A phenylalanine on a strand of the Persicobacter N-acetyltransferase marked the site for this nanobody. Nearby leucine, isoleucine and valine side chains offered more nonpolar surface, alongside several acidic residues and two lysines.

Target sequence: MMEKRKIEQIHPVLCHRIRQQVMWPDQPLSFVQLDQDEEGIHHGYYTEDKLVGVLSWFFEDGKAQFRKFAVLPEFQSKGIGTELLTYGLDEMRRLSVKQVWCNARIEKSDFYTRFGLERTTERFQRKGKEYVIMRMNLT

Starting nanobody: QVQLQESGGGLVQPGGSLRLSCAASGTISKFSFMGWYRQAPGKERELVASILSKNSTNYAESVEGRFTISRDNVKNTLYLQMNSLKPEDTAMYYCRDIKSGSWGQGTQVTVSS

Modelled complex:
């Protein structure tokens, strides 16, 4: 049981190393920095005072896109991803966001359906990975 | 770090208008996330309107089409234009810097005939 856990807003600089380590370990740190990082809300999951998971939210036209959802490998499959995304979705509802969406890697897309996101027919490749756009209306 | 001071509340008849202002001291970036919230007696504080970036404003369904949130970055001021006011809009109104979690002290809006 992770009794010393918390989820909080964090500065995007804290996200970059975890993004690199989890998503693009063979790329430089600059590869995982987003131009819009200063325009987003970033959440961090801490356990035992260690930052182990991150998720970033960006906003346009009443919709929120989440990006760069990453949990350190040694902390995966422990419910941390579920807690972090659940927290983020609740925050979007409190902000009256009408829809959330993401560019999901195909092999990870089943995870998001459990939260109510649905796959669209829009698929694409980027930087050697295949993605599907997933969306959910918030009510 | 951010101090927020609301003003512009008052007593108004149904159908009237008010413009609330929230003056901020300290650093508000051009990308800060700001919101107006309200709390009626015996109710929980609820979001009324938010700016979540330069081109994303959100409104509670109850104020749809009647309220407009805006920001003046030169004056470090957040506004809420409230039109077609109803008795149900009676509440203490608070501005909030969503990223820091800071709240203002609030300004009372009372809509009664």
């Amino acid at each position: 049981m992770m009794e010393k856990r918390k989820i909080e807003q964090i500065h995007p600089v804290l996200c970059h190393r975890i993004r690199q380590q989890v998503m693009w370990p063979d790329q430089p740190l600059s590869f995982v920095q987003l131009d819009q990082d200063e325009e987003g809300i970033h959440h961090g999951y801490y356990t035992e005072d260690k930052l182990v998971g991150v998720l970033s939210w960006f906003f346009e036209d009443g919709k929120a896109q989440f990006r760069k959802f990453a949990v350190l490998p040694e902390f995966q499959s422990k419910g941390i991803g579920t807690e972090l995304l659940t927290y983020g979705l609740d925050e979007m509802r409190r902000l009256s966001v009408k829809q959330v969406w993401c560019n999901a890697r195909i092999e990870k897309s089943d995870f998001y359906t459990r939260f109510g996101l649905e796959r669209t027919t829009e698929r694409f490749q980027r930087k050697g990975k295949e993605y599907v756009i997933m969306r959910m209306n918030l009510t | 770090q951010v101090q927020l001071q609301e003003s512009g509340g008052g007593l108004v008849q149904p159908g009237g208008s008010l413009r609330l202002s929230c003056a901020a001291s300290g650093t508000i970036s051009k990308f800060s996330f700001m919101g107006w919230y309200r709390q009626a007696p015996g109710k929980e504080r609820e979001l009324v309107a938010s700016i979540l970036s330069k081109n994303s404003t959100n409104y509670a369904e109850s104020v749809e089409g009647r309220f407009t949130i805006s920001r003046d970055n030169v004056k470090n001021t957040l506004y809420l234009q409230m039109n077609s006011l109803k008795p149900e809009d009676t509440a203490m109104y608070y501005c909030r810097d969503i990223k820091s979690g800071s709240w203002g002290q609030g300004t009372q809006v009372t809509v009664s005939s």

All structures and shifts in binding described here were computed, and none was checked by experiment. Numbering runs sequentially along each chain rather than following an antibody scheme.

At the start, the binder's CDR2 lay along target Phe59 to Gly62 and reached Leu95, Ser96 and Lys98. CDR1 covered target Glu39 to Ile41 and Phe59, while CDR3 met Gln9, Gly40 and Leu95.

The first variant, S53G, removed a CDR2 hydroxyl that hydrogen-bonded to the backbone of target Phe59. The predicted outcome was a gain of affinity, and the change was carried forward. Gly53 made no lasting contact, but binder Asn58 now reached target Val97, and binder Phe31 left Glu39. Glycine's flexibility may have let the loop settle more comfortably.

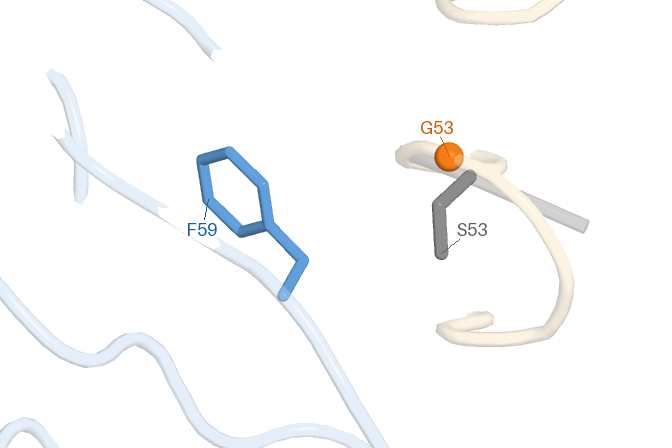
S53G beside target Phe59, with the old side chain in gray, the new residue in orange and the target in blue. Only one of the repeated predictions is pictured each time, with dashes for its possible hydrogen bonds; a bond that most other predictions lack is treated as absent in the text.

L52D and N58G together replaced a CDR2 leucine resting on target Phe59 and Leu95 and an asparagine lying against Ser96 and Val97. Modelled binding fell far short of the best design so far, and no reliable pose emerged. Burying a carboxylate on nonpolar surface is probably costly, though the loss of the asparagine could also have mattered.

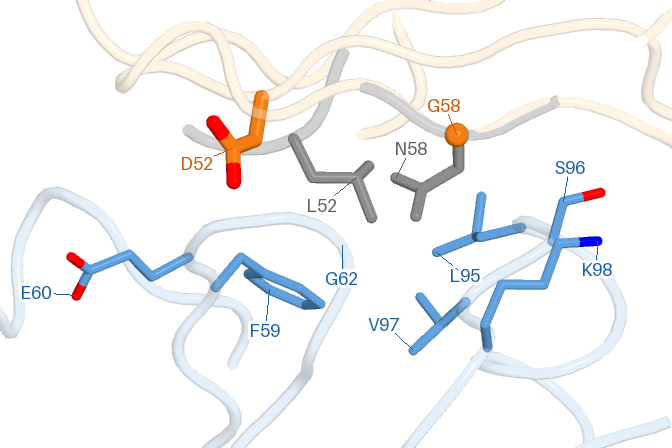
L52D and N58G laid onto the earlier pose, near target Phe59, Leu95, Ser96 and Val97.

K54D reversed the charge of a CDR2 lysine that grazed target Glu39. It yielded a binder expected to grip far less firmly, with no dependable placement. The aspartate was plausibly repelled by target Glu39, Glu60 and Asp61, which a lysine would complement even from a distance.

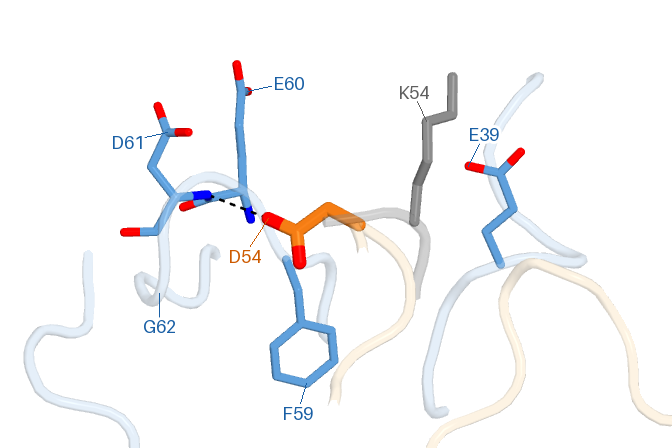
K54D among target Glu39, Phe59, Glu60 and Asp61.

N55V altered a CDR2 asparagine in light contact with target Phe59, Glu60 and Asp61. According to the model, it probably lowered affinity. Val55 held no persistent contact, and binder Asn58 lost target Val97. A branched, nonpolar residue may have suited this polar stretch of loop poorly.

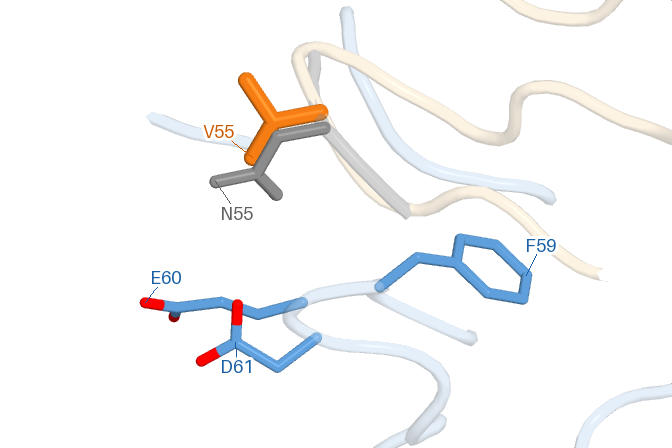
N55V next to target Phe59, Glu60 and Asp61.

T57R lengthened a CDR2 residue that only brushed target Gly62. Grafting it onto the best design so far left the predicted grip about the same, and it was not kept. Arg57 found no stable partner, which may explain the indifference, although binder Asn58 again slipped off target Val97.

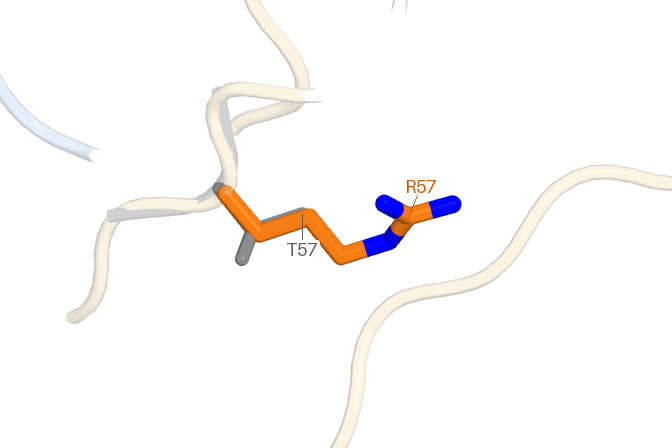
T57R, with no target residue near enough to be drawn.

K30R exchanged one basic residue for another in CDR1, where the lysine skimmed target Glu39. The prediction was essentially no change in affinity, so Lys30 stayed. Arg30 skimmed Glu38 instead, and binder Asn55 gained hydrogen bonds to target Asp61. Such bonds may be worth little when they merely replace bonds to water.

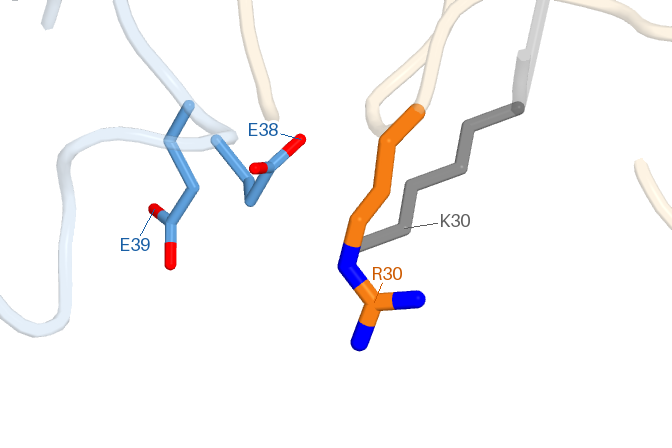
K30R near target Glu38 and Glu39.

N55E and S56F changed neighbours in CDR2. Asn55 had lightly touched target Phe59 to Asp61, while Ser56 sat against Phe59 and Glu60 and hydrogen-bonded to the Gly62 backbone. In predicted binding, this variant underperformed the best design so far. Phe56 met target Phe59, Gly62, Lys63 and Val97 but lacked the hydrogen bond, and Glu55 had no regular partner. Either the missing bond or the added acid near target Glu60 and Asp61 could have been responsible.

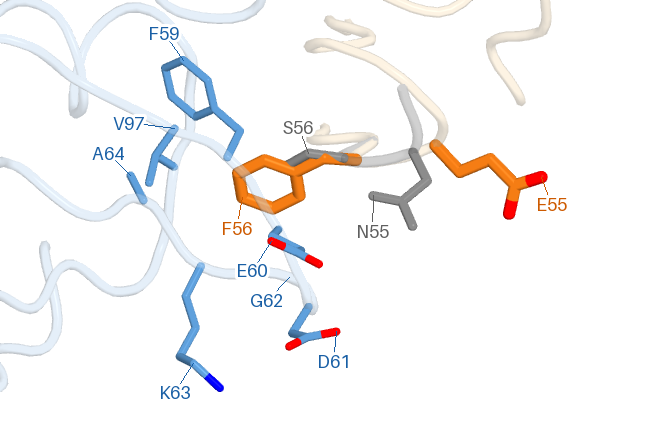
N55E and S56F with target Phe59 through Ala64 and Val97.

S50F and Y59K replaced a binder serine that hydrogen-bonded to the backbone of target Leu95 and a tyrosine whose own backbone bonded to target Lys98. The resulting binder was computed to hold far less firmly and could not be placed with confidence. Phenylalanine may have been too bulky for the serine's space, and the new lysine may have repelled Lys98.

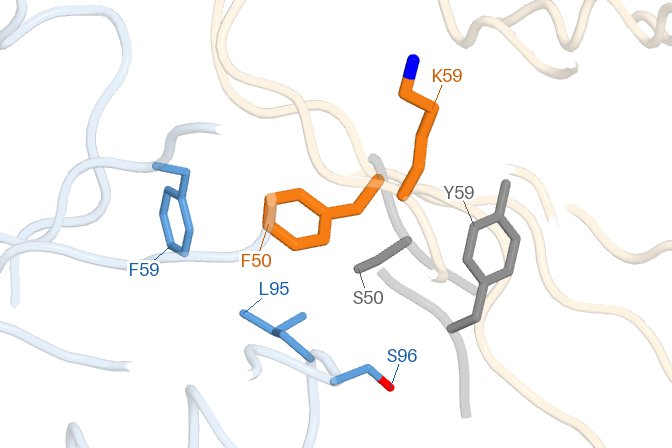
S50F and Y59K with target Phe59, Leu95 and Ser96.

I98Y enlarged a CDR3 isoleucine that leaned on target Leu95. The model indicated a probable drop in affinity. Yet Tyr98 touched target Gln9, Ile41 and Leu95 and hydrogen-bonded to Glu91, while binder Phe31 regained Glu39. These added contacts did not explain the loss.

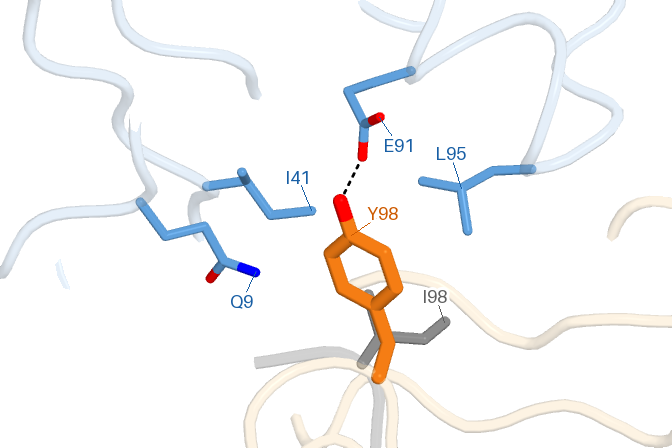
I98Y among target Gln9, Ile41, Glu91 and Leu95.

L52I and N58S reshaped the binder leucine on target Phe59 and Leu95 and shortened the asparagine on Ser96 and Val97. Adding them to the best design so far greatly loosened its modelled grip, leaving no trustworthy pose. Both changes were chemically mild, which suggested that at least one position demanded a precise shape.

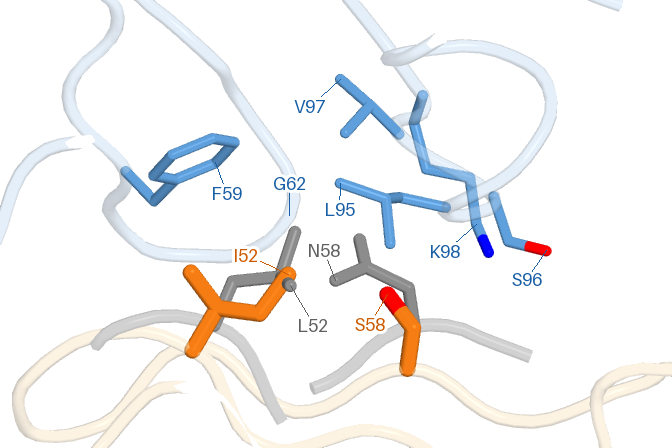
L52I and N58S facing target Phe59 and Leu95 through Lys98.

L52M and I98V changed two binder residues that shared target Leu95, with Leu52 also touching Phe59. A large loss of affinity was predicted, and the binding arrangement became uncertain. A flexible methionine and a shorter valine may have fitted less snugly around Leu95, though their effects were not separated.

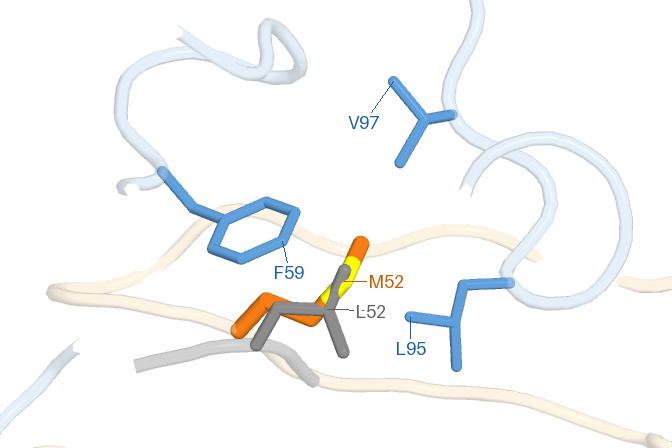
L52M beside target Phe59, Leu95 and Val97.

L52V and N55Y shrank the binder leucine on target Phe59 and Leu95 and put a ring in place of the asparagine near Glu60 and Asp61. Computed binding trailed the best design so far by a wide margin, without a convincing pose. Valine may have been too short to span the nonpolar patch, and tyrosine may have disturbed the loop.

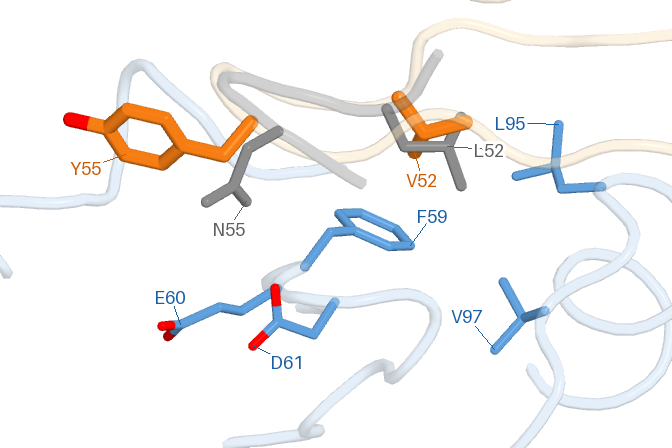
L52V and N55Y with target Phe59, Glu60, Asp61 and Leu95.

S56Q and K99Y replaced two binder residues that hydrogen-bonded to target backbone, Ser56 at Gly62 and the CDR3 residue Lys99 at Glu38 and Gly40. The pair gave a binder predicted to grip much less firmly. Gln56 bonded to the backbone of target Glu60, Gly62 and Lys63, but Tyr99 only grazed Gln9 and His11. Losing the lysine's bonds and its charge beside an acidic stretch may have outweighed anything glutamine added.

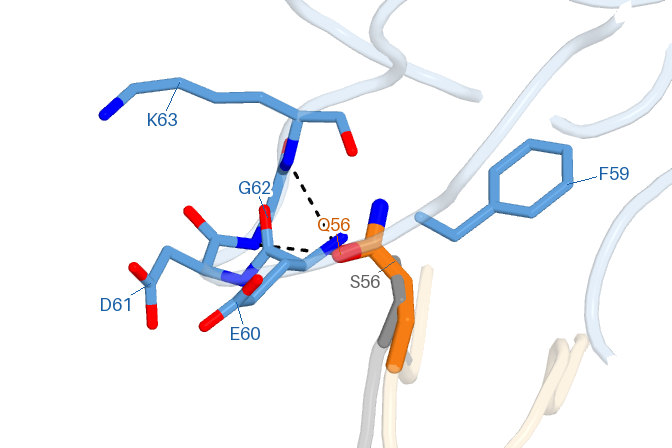
S56Q along target Phe59 through Lys63.

F33A and Y59E trimmed a CDR1 ring lying across target Glu39, Gly40, Ile41 and Phe59, and replaced the binder tyrosine whose backbone bonded to Lys98. Per the model, the pair probably gave a large boost in affinity, and both changes joined S53G in the best design so far. Ala33 touched only target Ile41, and Glu59 kept the backbone bond. Removing the ring may have relieved crowding, and glutamate may have attracted Lys98, but neither change was tested alone.

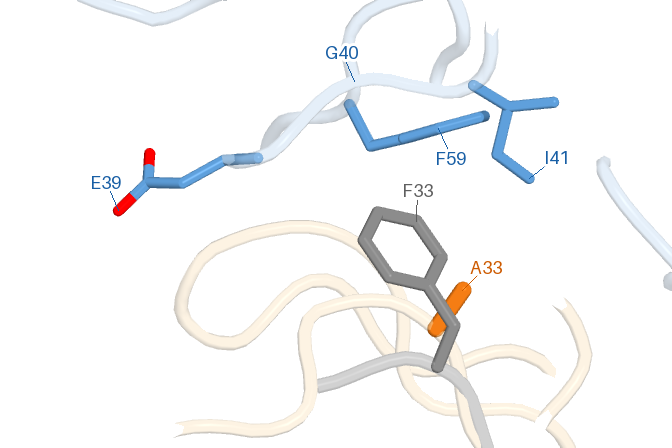
F33A opposite target Glu39, Gly40, Ile41 and Phe59.

N58K, made on this new background, replaced the binder asparagine against target Ser96 and Val97. It sharply loosened the predicted grip, and no credible pose was found. A long, positive side chain may have fitted badly so close to target Lys98.

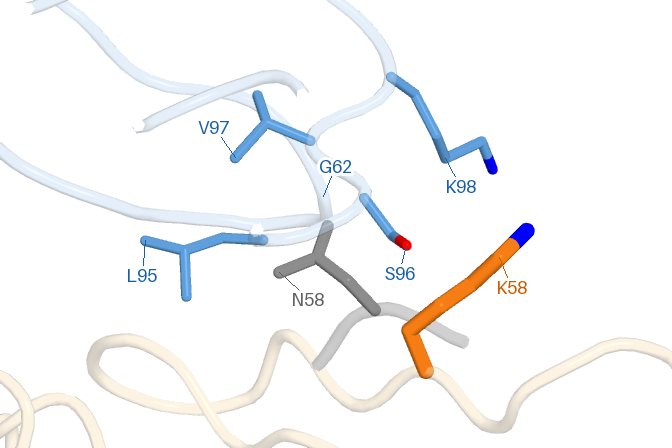
N58K near target Gly62, Ser96, Val97 and Lys98.

L52F put an aromatic ring where the binder leucine contacted target Phe59 and Leu95. The computed result was a large loss of affinity, with no well-defined complex. Together with the paired changes at this position, it suggested that leucine's shape mattered beyond its nonpolar character.

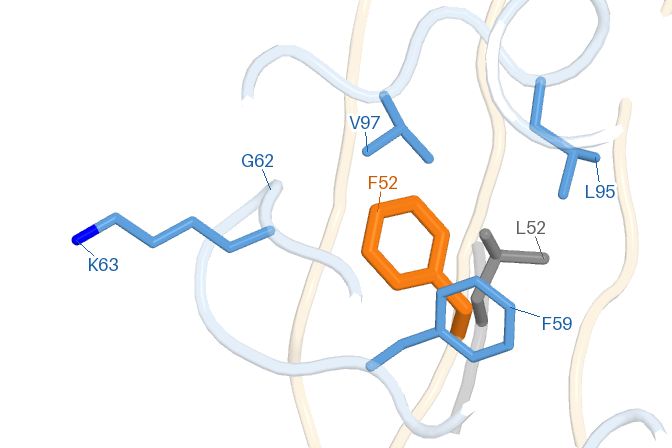
L52F with target Phe59, Gly62, Leu95 and Val97.

The best design overall carried F33A, S53G and Y59E. It had a confidently modelled interface and was predicted to bind far better than the starting nanobody.

Final nanobody: QVQLQESGGGLVQPGGSLRLSCAASGTISKFSAMGWYRQAPGKERELVASILGKNSTNEAESVEGRFTISRDNVKNTLYLQMNSLKPEDTAMYYCRDIKSGSWGQGTQVTVSS

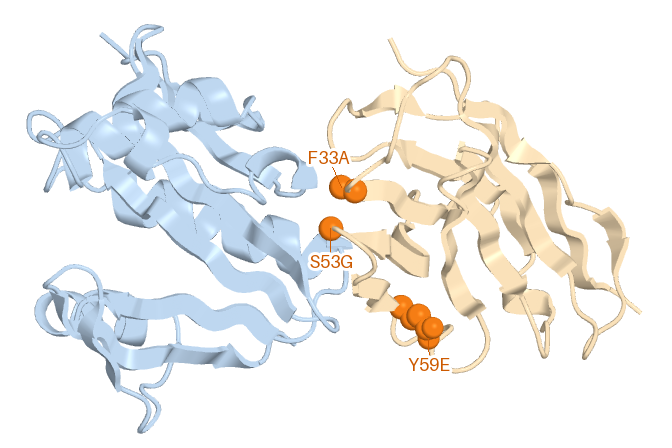
The final complex, with the target in pale blue, the binder in pale orange and F33A, S53G and Y59E as orange spheres.

Overall, the predictions favored a compact nonpolar centre, with binder Leu52 on target Phe59 and Leu95, supported at Leu95 by binder Leu47 and Ile98. Around it they favored small polar side chains: binder Ser50 and Ser56 bonding to target backbone, and Asn58 against target Ser96 and Val97. Binder Lys54 and Lys99 appeared to suit the acidic edge at target Glu38 and Glu39. Glycine was preferred at binder position 53, as was the combination of Ala33 and Glu59.

The predictions disfavored every variant that replaced binder Leu52 or Asn58, as well as aspartate at position 54, valine at 55 and tyrosine at 98. Every variant that introduced an aromatic ring fared worse, though most carried a second change. Close fit and compatible charge seemed to count for more than added bulk or extra contacts.